A tyrosine in a surface loop, with an aspartate beside it and a proline close by, was the landmark of this site on an FHA domain-containing protein from Nocardia. A 67-residue minibinder was modelled against it. Every structure and binding effect described here was predicted by computer rather than measured.

Target: MACSSPAPTMTAPPTIVAAAEGNSNVPPVEESANRTAWVAIVTADREFYERVRARKGPDADRVEFPDYYPQRRIGLQGTDFLIGKRSVSQGVYPDIDLGIPPVDIGVSRSHARIHLDGDTVTVTDLGSTNGTSLNGSDDLIPPHTPIPLHPDDRIHVGGWTTITVTRGAPGDG

Starting binder: QPISPENQRRIRALKKTLRELEEATRELEKVSKRADTEEGFLEALDIIQYIFHFIYFIFQIIKALLQ

That tyrosine, target Y68, lay against binder R10 on helix 1 and F57, I61 and A64 on helix 2. Helix 2 also reached the target loops bearing R86 and P101. Each candidate carried swaps in the binder and was compared with the template, the best design up to that point.

## Candidate 1: D46G, I61A

With D46G and I61A, both on helix 2, the candidate scored far below the template. Binder D46 had formed a salt bridge with target R86 and rested against V88, while I61 had packed on target Y68. No reliable pose emerged. Both swaps stripped away contacting atoms, and glycine tends to weaken helices, so either could have been responsible.

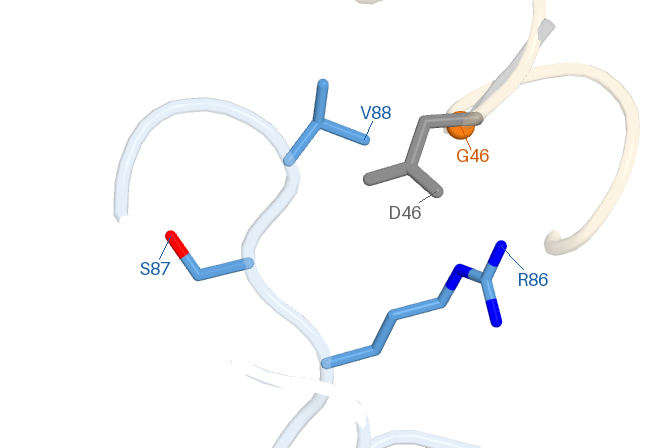
D46G laid onto the earlier pose near target R86, S87 and V88, with the old side chain gray, the new one orange and target residues blue. In every panel, a dashed line is a polar contact in that particular model; the text goes by what most predictions agree on, which may be fewer bonds.

## Candidate 2: R9V, Q60E

R9V on helix 1 and Q60E on helix 2 scored below the template. Binder R9 had lain against target D67, and Q60 had only grazed target Y68 and P70. The new placement was uncertain. Both swaps made the binder more negative, which may have suited the acidic D67 poorly.

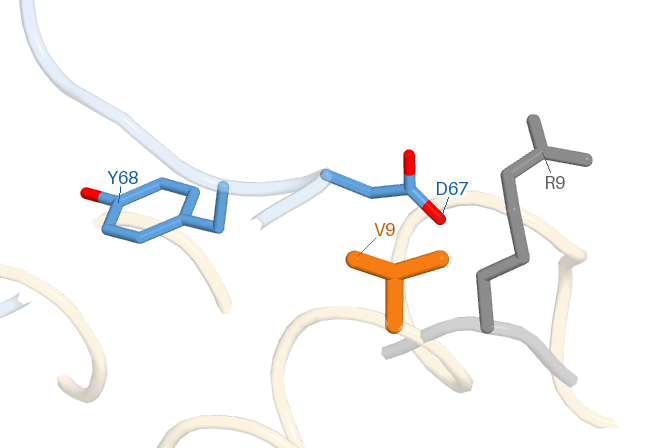
R9V beside target D67 and Y68.

## Candidate 3: A13M, Q60M

Two methionines, from A13M on helix 1 and Q60M on helix 2, put the score far below the template's. Binder A13 had brushed target D67 and Y68, and Q60 had also sat at the edge of Y68. Longer side chains might have crowded this loop, but there was no dependable pose to check.

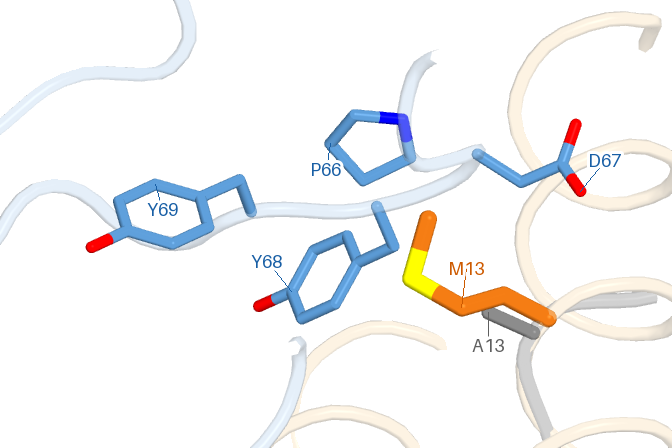
A13M laid onto the earlier pose near target P66 through Y69.

## Candidate 4: K16E, L42M, F57Y

The combination of K16E, L42M and F57Y scored far below the template and could not be placed with confidence. On helix 1, K16 had been near target E64, where a glutamate could bring repulsion. On helix 2, L42 had skimmed target V88, and F57 had nestled among target Y68, P70, P101 and P102. No one swap could be blamed.

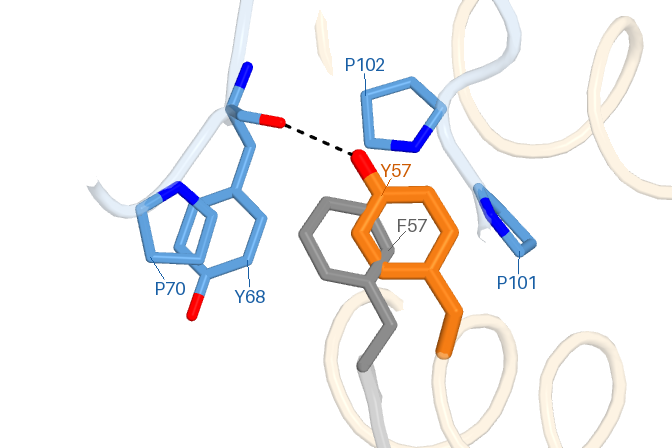
F57Y among target Y68, P70, P101 and P102.

## Candidate 5: L42E, F57W

L42E with F57W, both on helix 2, also scored far below the template. The first put a charge near the hydrophobic target V88. The second enlarged the ring lying between target Y68 and the prolines, perhaps beyond the space available. The model settled on no trustworthy pose.

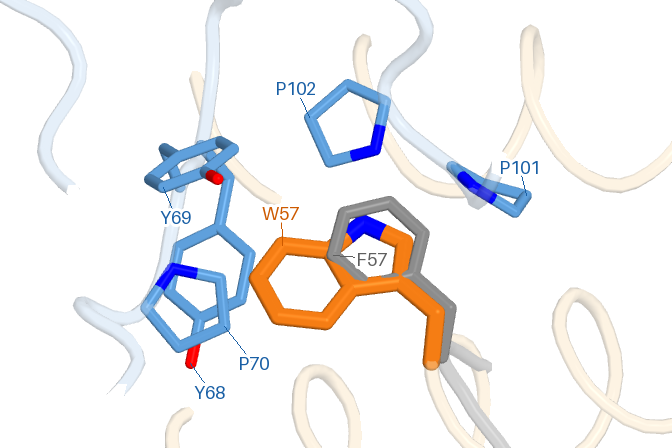
F57W laid onto the earlier pose near target Y68, P70, P101 and P102.

## Candidate 6: F57W, I61M

Pairing F57W with I61M gave a score far below the template's. The original residues, a helical turn apart, had both packed on target Y68, and their replacements left the pose unresolved. Two losses with different partners cast suspicion on tryptophan at 57, though it was never tested alone.

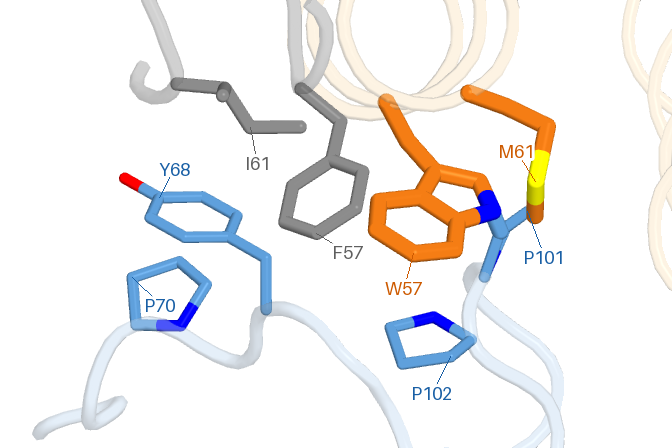
F57W and I61M near target Y68, P70, P101 and P102.

## Candidate 7: R9N, Y50M

R9N on helix 1 and Y50M on helix 2 scored far above the template. Binder N9 still lay against target D67. Y50 had grazed target G99 and V103, whereas M50 made no lasting contact.

The pose shifted, and contacts changed elsewhere. Binder L42 now packed on target S89, and D46 traded its salt bridge with target R86 for packing and a hydrogen bond with S87. Removing the bulky ring may have let helix 2 settle differently, although the swaps were not separated. Both entered the template.

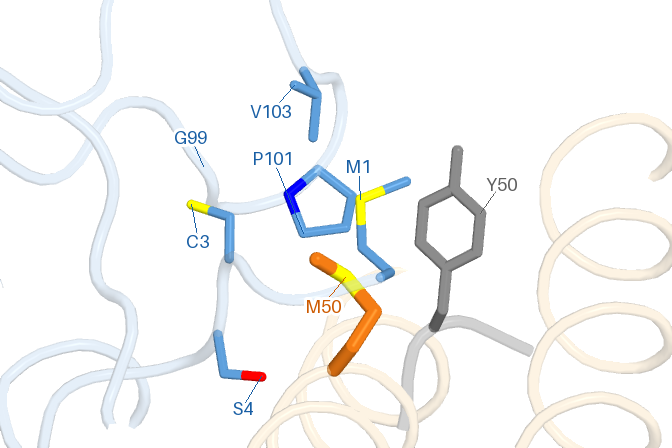
Y50M near target G99, P101 and V103.

## Candidate 8: R10I, Q60W

The candidate carrying R10I and Q60W scored far below the new template. On helix 1, I10 packed on target Y68 as the arginine had. On helix 2, W60 made only glancing contact with Y68, despite its size. The pose moved, but these contacts did little to explain the drop.

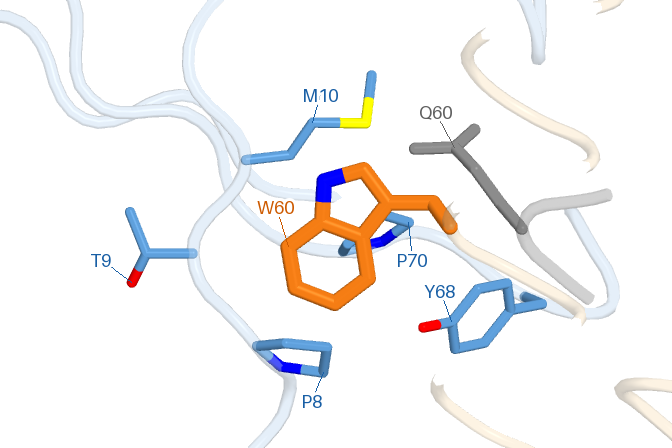
Q60W near target M10, Y68 and P70.

## Candidate 9: M50Y, F54Y

M50Y and F54Y, both on helix 2, scored below the template. The restored binder Y50 hydrogen-bonded to the backbone of target R86, and Y54 kept the phenylalanine's packing on target P101. The pose shifted again. An added hydrogen bond was thus no guarantee of a higher score.

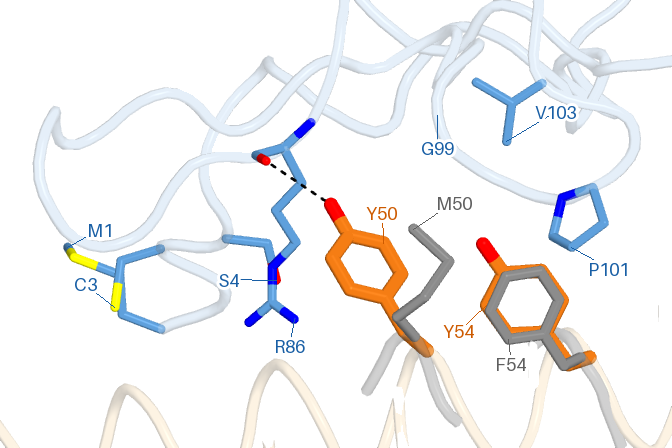
M50Y and F54Y near target R86, G99, P101 and V103.

## Candidate 10: K16F, Y56F

A score below the template's followed K16F on helix 1 and Y56F on helix 2. Binder K16 had been loosely in touch with target E64, while F16 had no persistent partner. Position 56 made no stable contact either way. Losing a positive charge near E64 was a plausible cost.

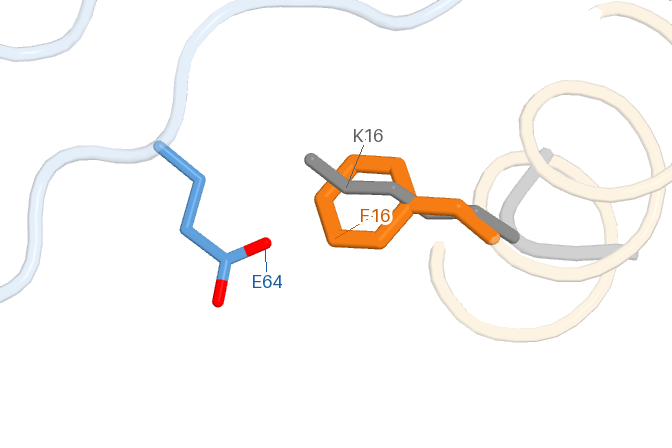
K16F near target E64.

## Candidate 11: N9R, Q49I, F57Y

Together, N9R, Q49I and F57Y scored above the template. On helix 1, the restored R9 packed on target D67, and R10 lost its contact with target Y68. On helix 2, Q49 had packed on and hydrogen-bonded to target R86, whereas I49 merely brushed V88.

Binder Y57 no longer packed on target P70, but kept Y68, P101 and P102 and added a hydrogen bond to the backbone of Y68. A hydroxyl lets an aromatic ring do both jobs. That may have helped, though F57Y had lost with other partners in candidate 4. All three swaps were carried forward.

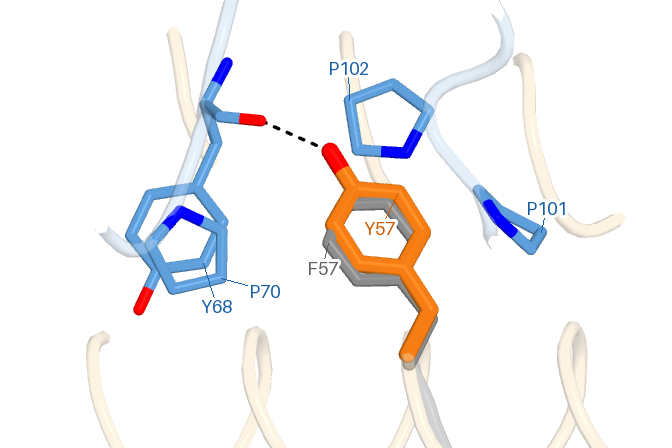
F57Y with target Y68, P70, P101 and P102.

## Candidate 12: A13V, L45I

A13V on helix 1 and L45I on helix 2 dropped the score far below the template's. Position 45 stayed clear of the target. Binder V13 pressed on target D67, which alanine had only grazed, but the pose shifted: R12 lost its packing on D67, and D46 its hydrogen bond to target S87. The larger side chain may have displaced more useful contacts.

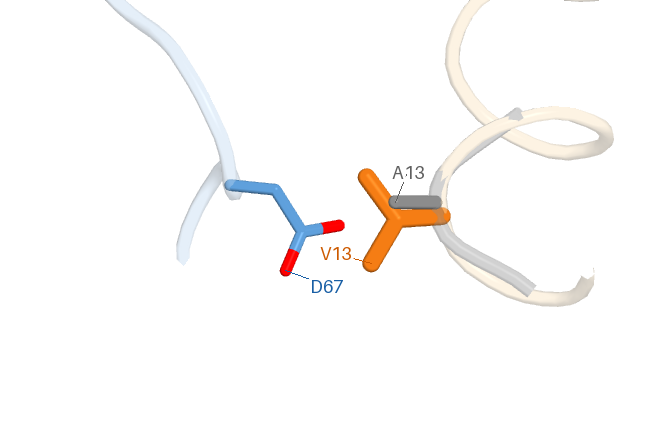
A13V beside target D67, with the old binder laid onto the new pose.

## Candidate 13: R9H, K16R

With R9H and K16R on helix 1, the design scored far below the template. Binder H9 kept the packing on target D67 and added a hydrogen bond. K16 formed a salt bridge with target E64 in this template, and R16 preserved it. Binder R12 stopped packing on D67, but the contacts otherwise gave little reason for so large a fall.

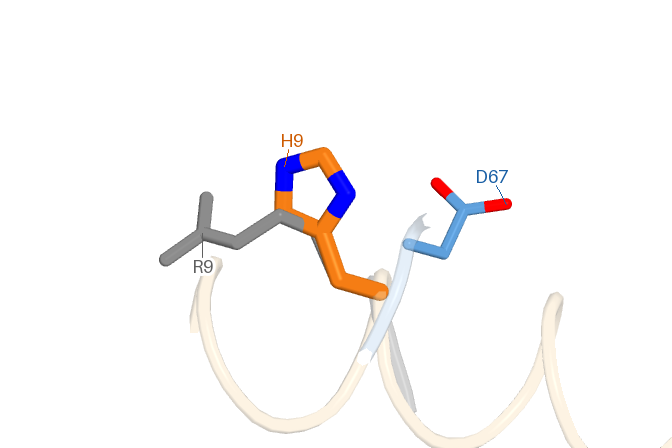
R9H beside target D67.

## Candidate 14: A13K, K16A

Moving a lysine along helix 1, through A13K and K16A, scored far below the template. No convincing pose was found. The swaps removed the salt-bridge partner of target E64 and put a long side chain close to target D67 and Y68, suggesting that a charge's position mattered as well as its sign.

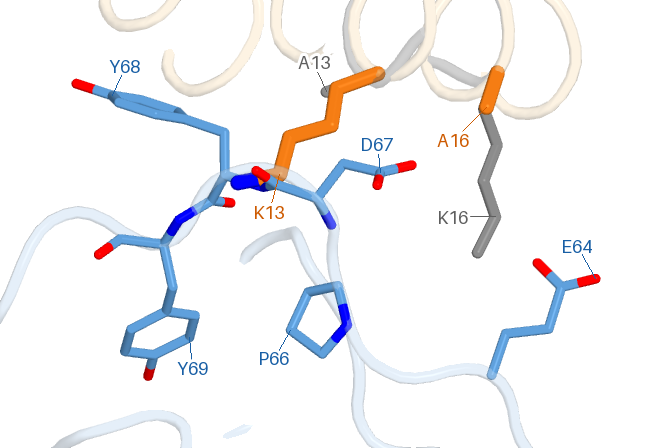
A13K and K16A laid onto the earlier pose near target E64, D67 and Y68.

## Candidate 15: L42F, E43Q

L42F and E43Q on helix 2 scored far below the template. Binder L42 had packed on target S89, but F42 found no regular contact. Q43 packed on and hydrogen-bonded to target R86, where E43 had only skirted S89. This contact belonged to a different pose, so it was not simply an addition to the old interface.

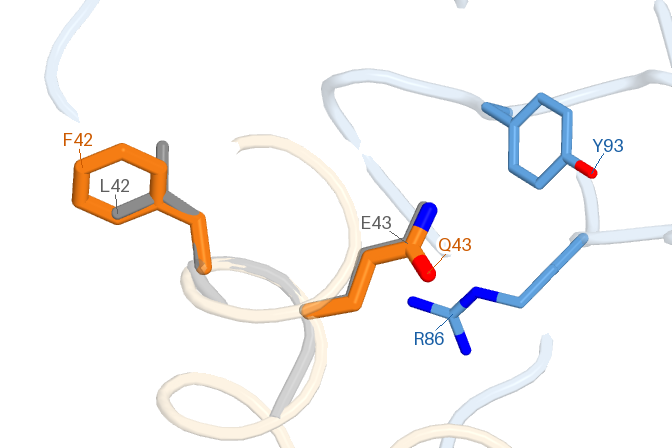
E43Q and L42F near target R86 and Y93, with the old binder laid onto the new pose.

## Candidate 16: A13G, F54Y

The pair A13G and F54Y scored far below the template. Binder G13 still grazed target D67 but no longer Y68, and Y54 on helix 2 remained against target P101. Binder K16 lost its salt bridge with target E64. Glycine may have loosened helix 1, though F54Y had now appeared in two losing candidates.

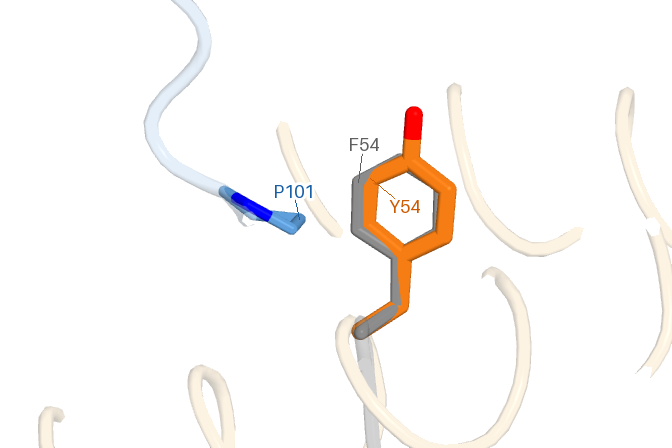
F54Y against target P101.

## Candidate 17: E43L, F54L

Two leucines on helix 2, from E43L and F54L, left the score far below the template's. The binder took a different pose. L43 packed on target R86, D97 and I100, while position 54 left target P101 and just reached Y68. A new hydrophobic patch at 43 may have favored this other arrangement.

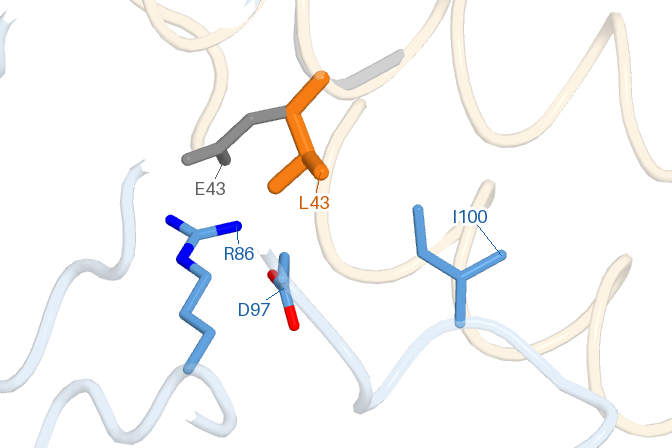
E43L near target R86, D97 and I100, with the old binder laid onto the new pose.

## Candidate 18: Q60Y, I61V

Q60Y with I61V, both on helix 2, scored far below the template and also docked differently. Binder Y60 brushed target P8 in place of Y68 and P70. V61, one carbon smaller than isoleucine, lost the packing on target Y68. Either added bulk or shortened reach could have unsettled this end of the helix.

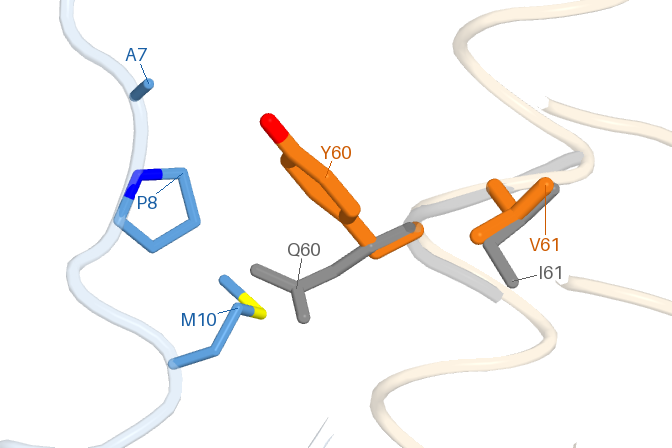
Q60Y and I61V near target A7, P8 and M10, with the old binder laid onto the new pose.

## Candidate 19: H53N, F54L

H53N and F54L, neighbors on helix 2, scored above the template and were both kept. Binder H53 had packed on target I100 and P101, while N53 held only P101. L54 stayed on P101, and M50 now joined it there. Smaller side chains may have let the helix fit more closely around the proline. F54L had lost alongside E43L, so its effect seemed to depend on its partner.

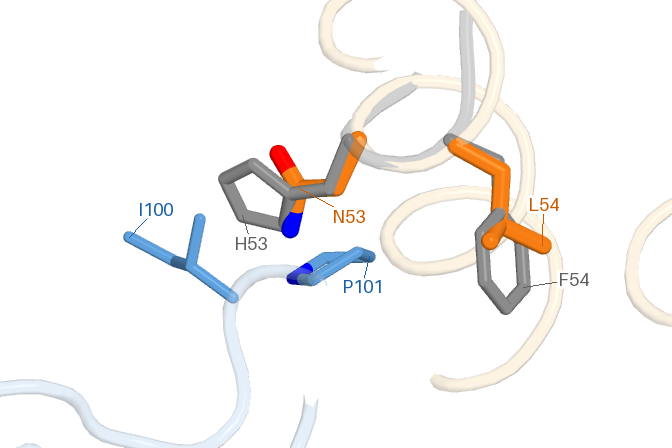
H53N and F54L beside target I100 and P101.

## What the predictions favored

Candidate 19 was the best overall, scoring far above the start with a confidently predicted interface. It retained Q49I, Y50M, H53N, F54L and F57Y, with position 9 back at arginine.

Final binder: QPISPENQRRIRALKKTLRELEEATRELEKVSKRADTEEGFLEALDIIIMIFNLIYYIFQIIKALLQ

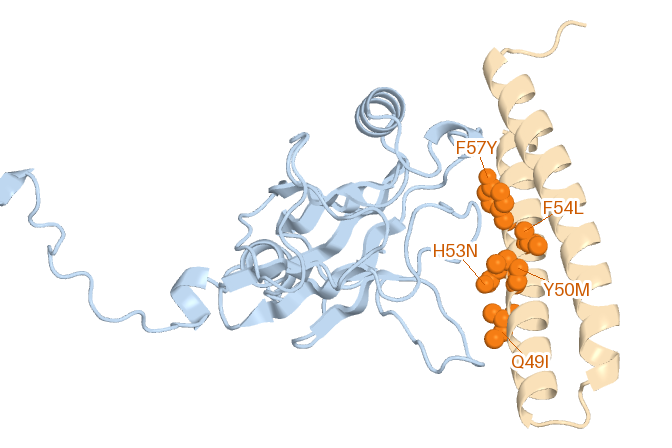
The whole final complex, with the target pale blue, the binder pale orange and side chains differing from the start as orange spheres.

Around target Y68, the predictions favored an aromatic ring at binder position 57, finally a tyrosine that bonded to the Y68 backbone and packed on Y68, P101 and P102. Binder I61 and A64 added hydrophobic packing on Y68, and Q60 rested on target P70. Target P101 was best served by the nonaromatic binder trio M50, N53 and L54.

The acidic edge of the site was matched by positive side chains on helix 1, with R9 and R12 at target D67 and K16 at target E64. At the target's S87 to S89 loop, the predictions favored a short hydrogen-bonding aspartate at binder position 46, with L42 against S89. A salt bridge to target R86 was dispensable.

The predictions argued against tryptophan at binder position 57, tyrosine at 54, and replacing A13, K16, L42, E43, Q60 or I61 with the residues tried. Because swaps always came in groups, these were cautions about combinations more than verdicts on single residues. New contacts that came at the expense of the established ones generally deserved suspicion, unless the whole design scored higher.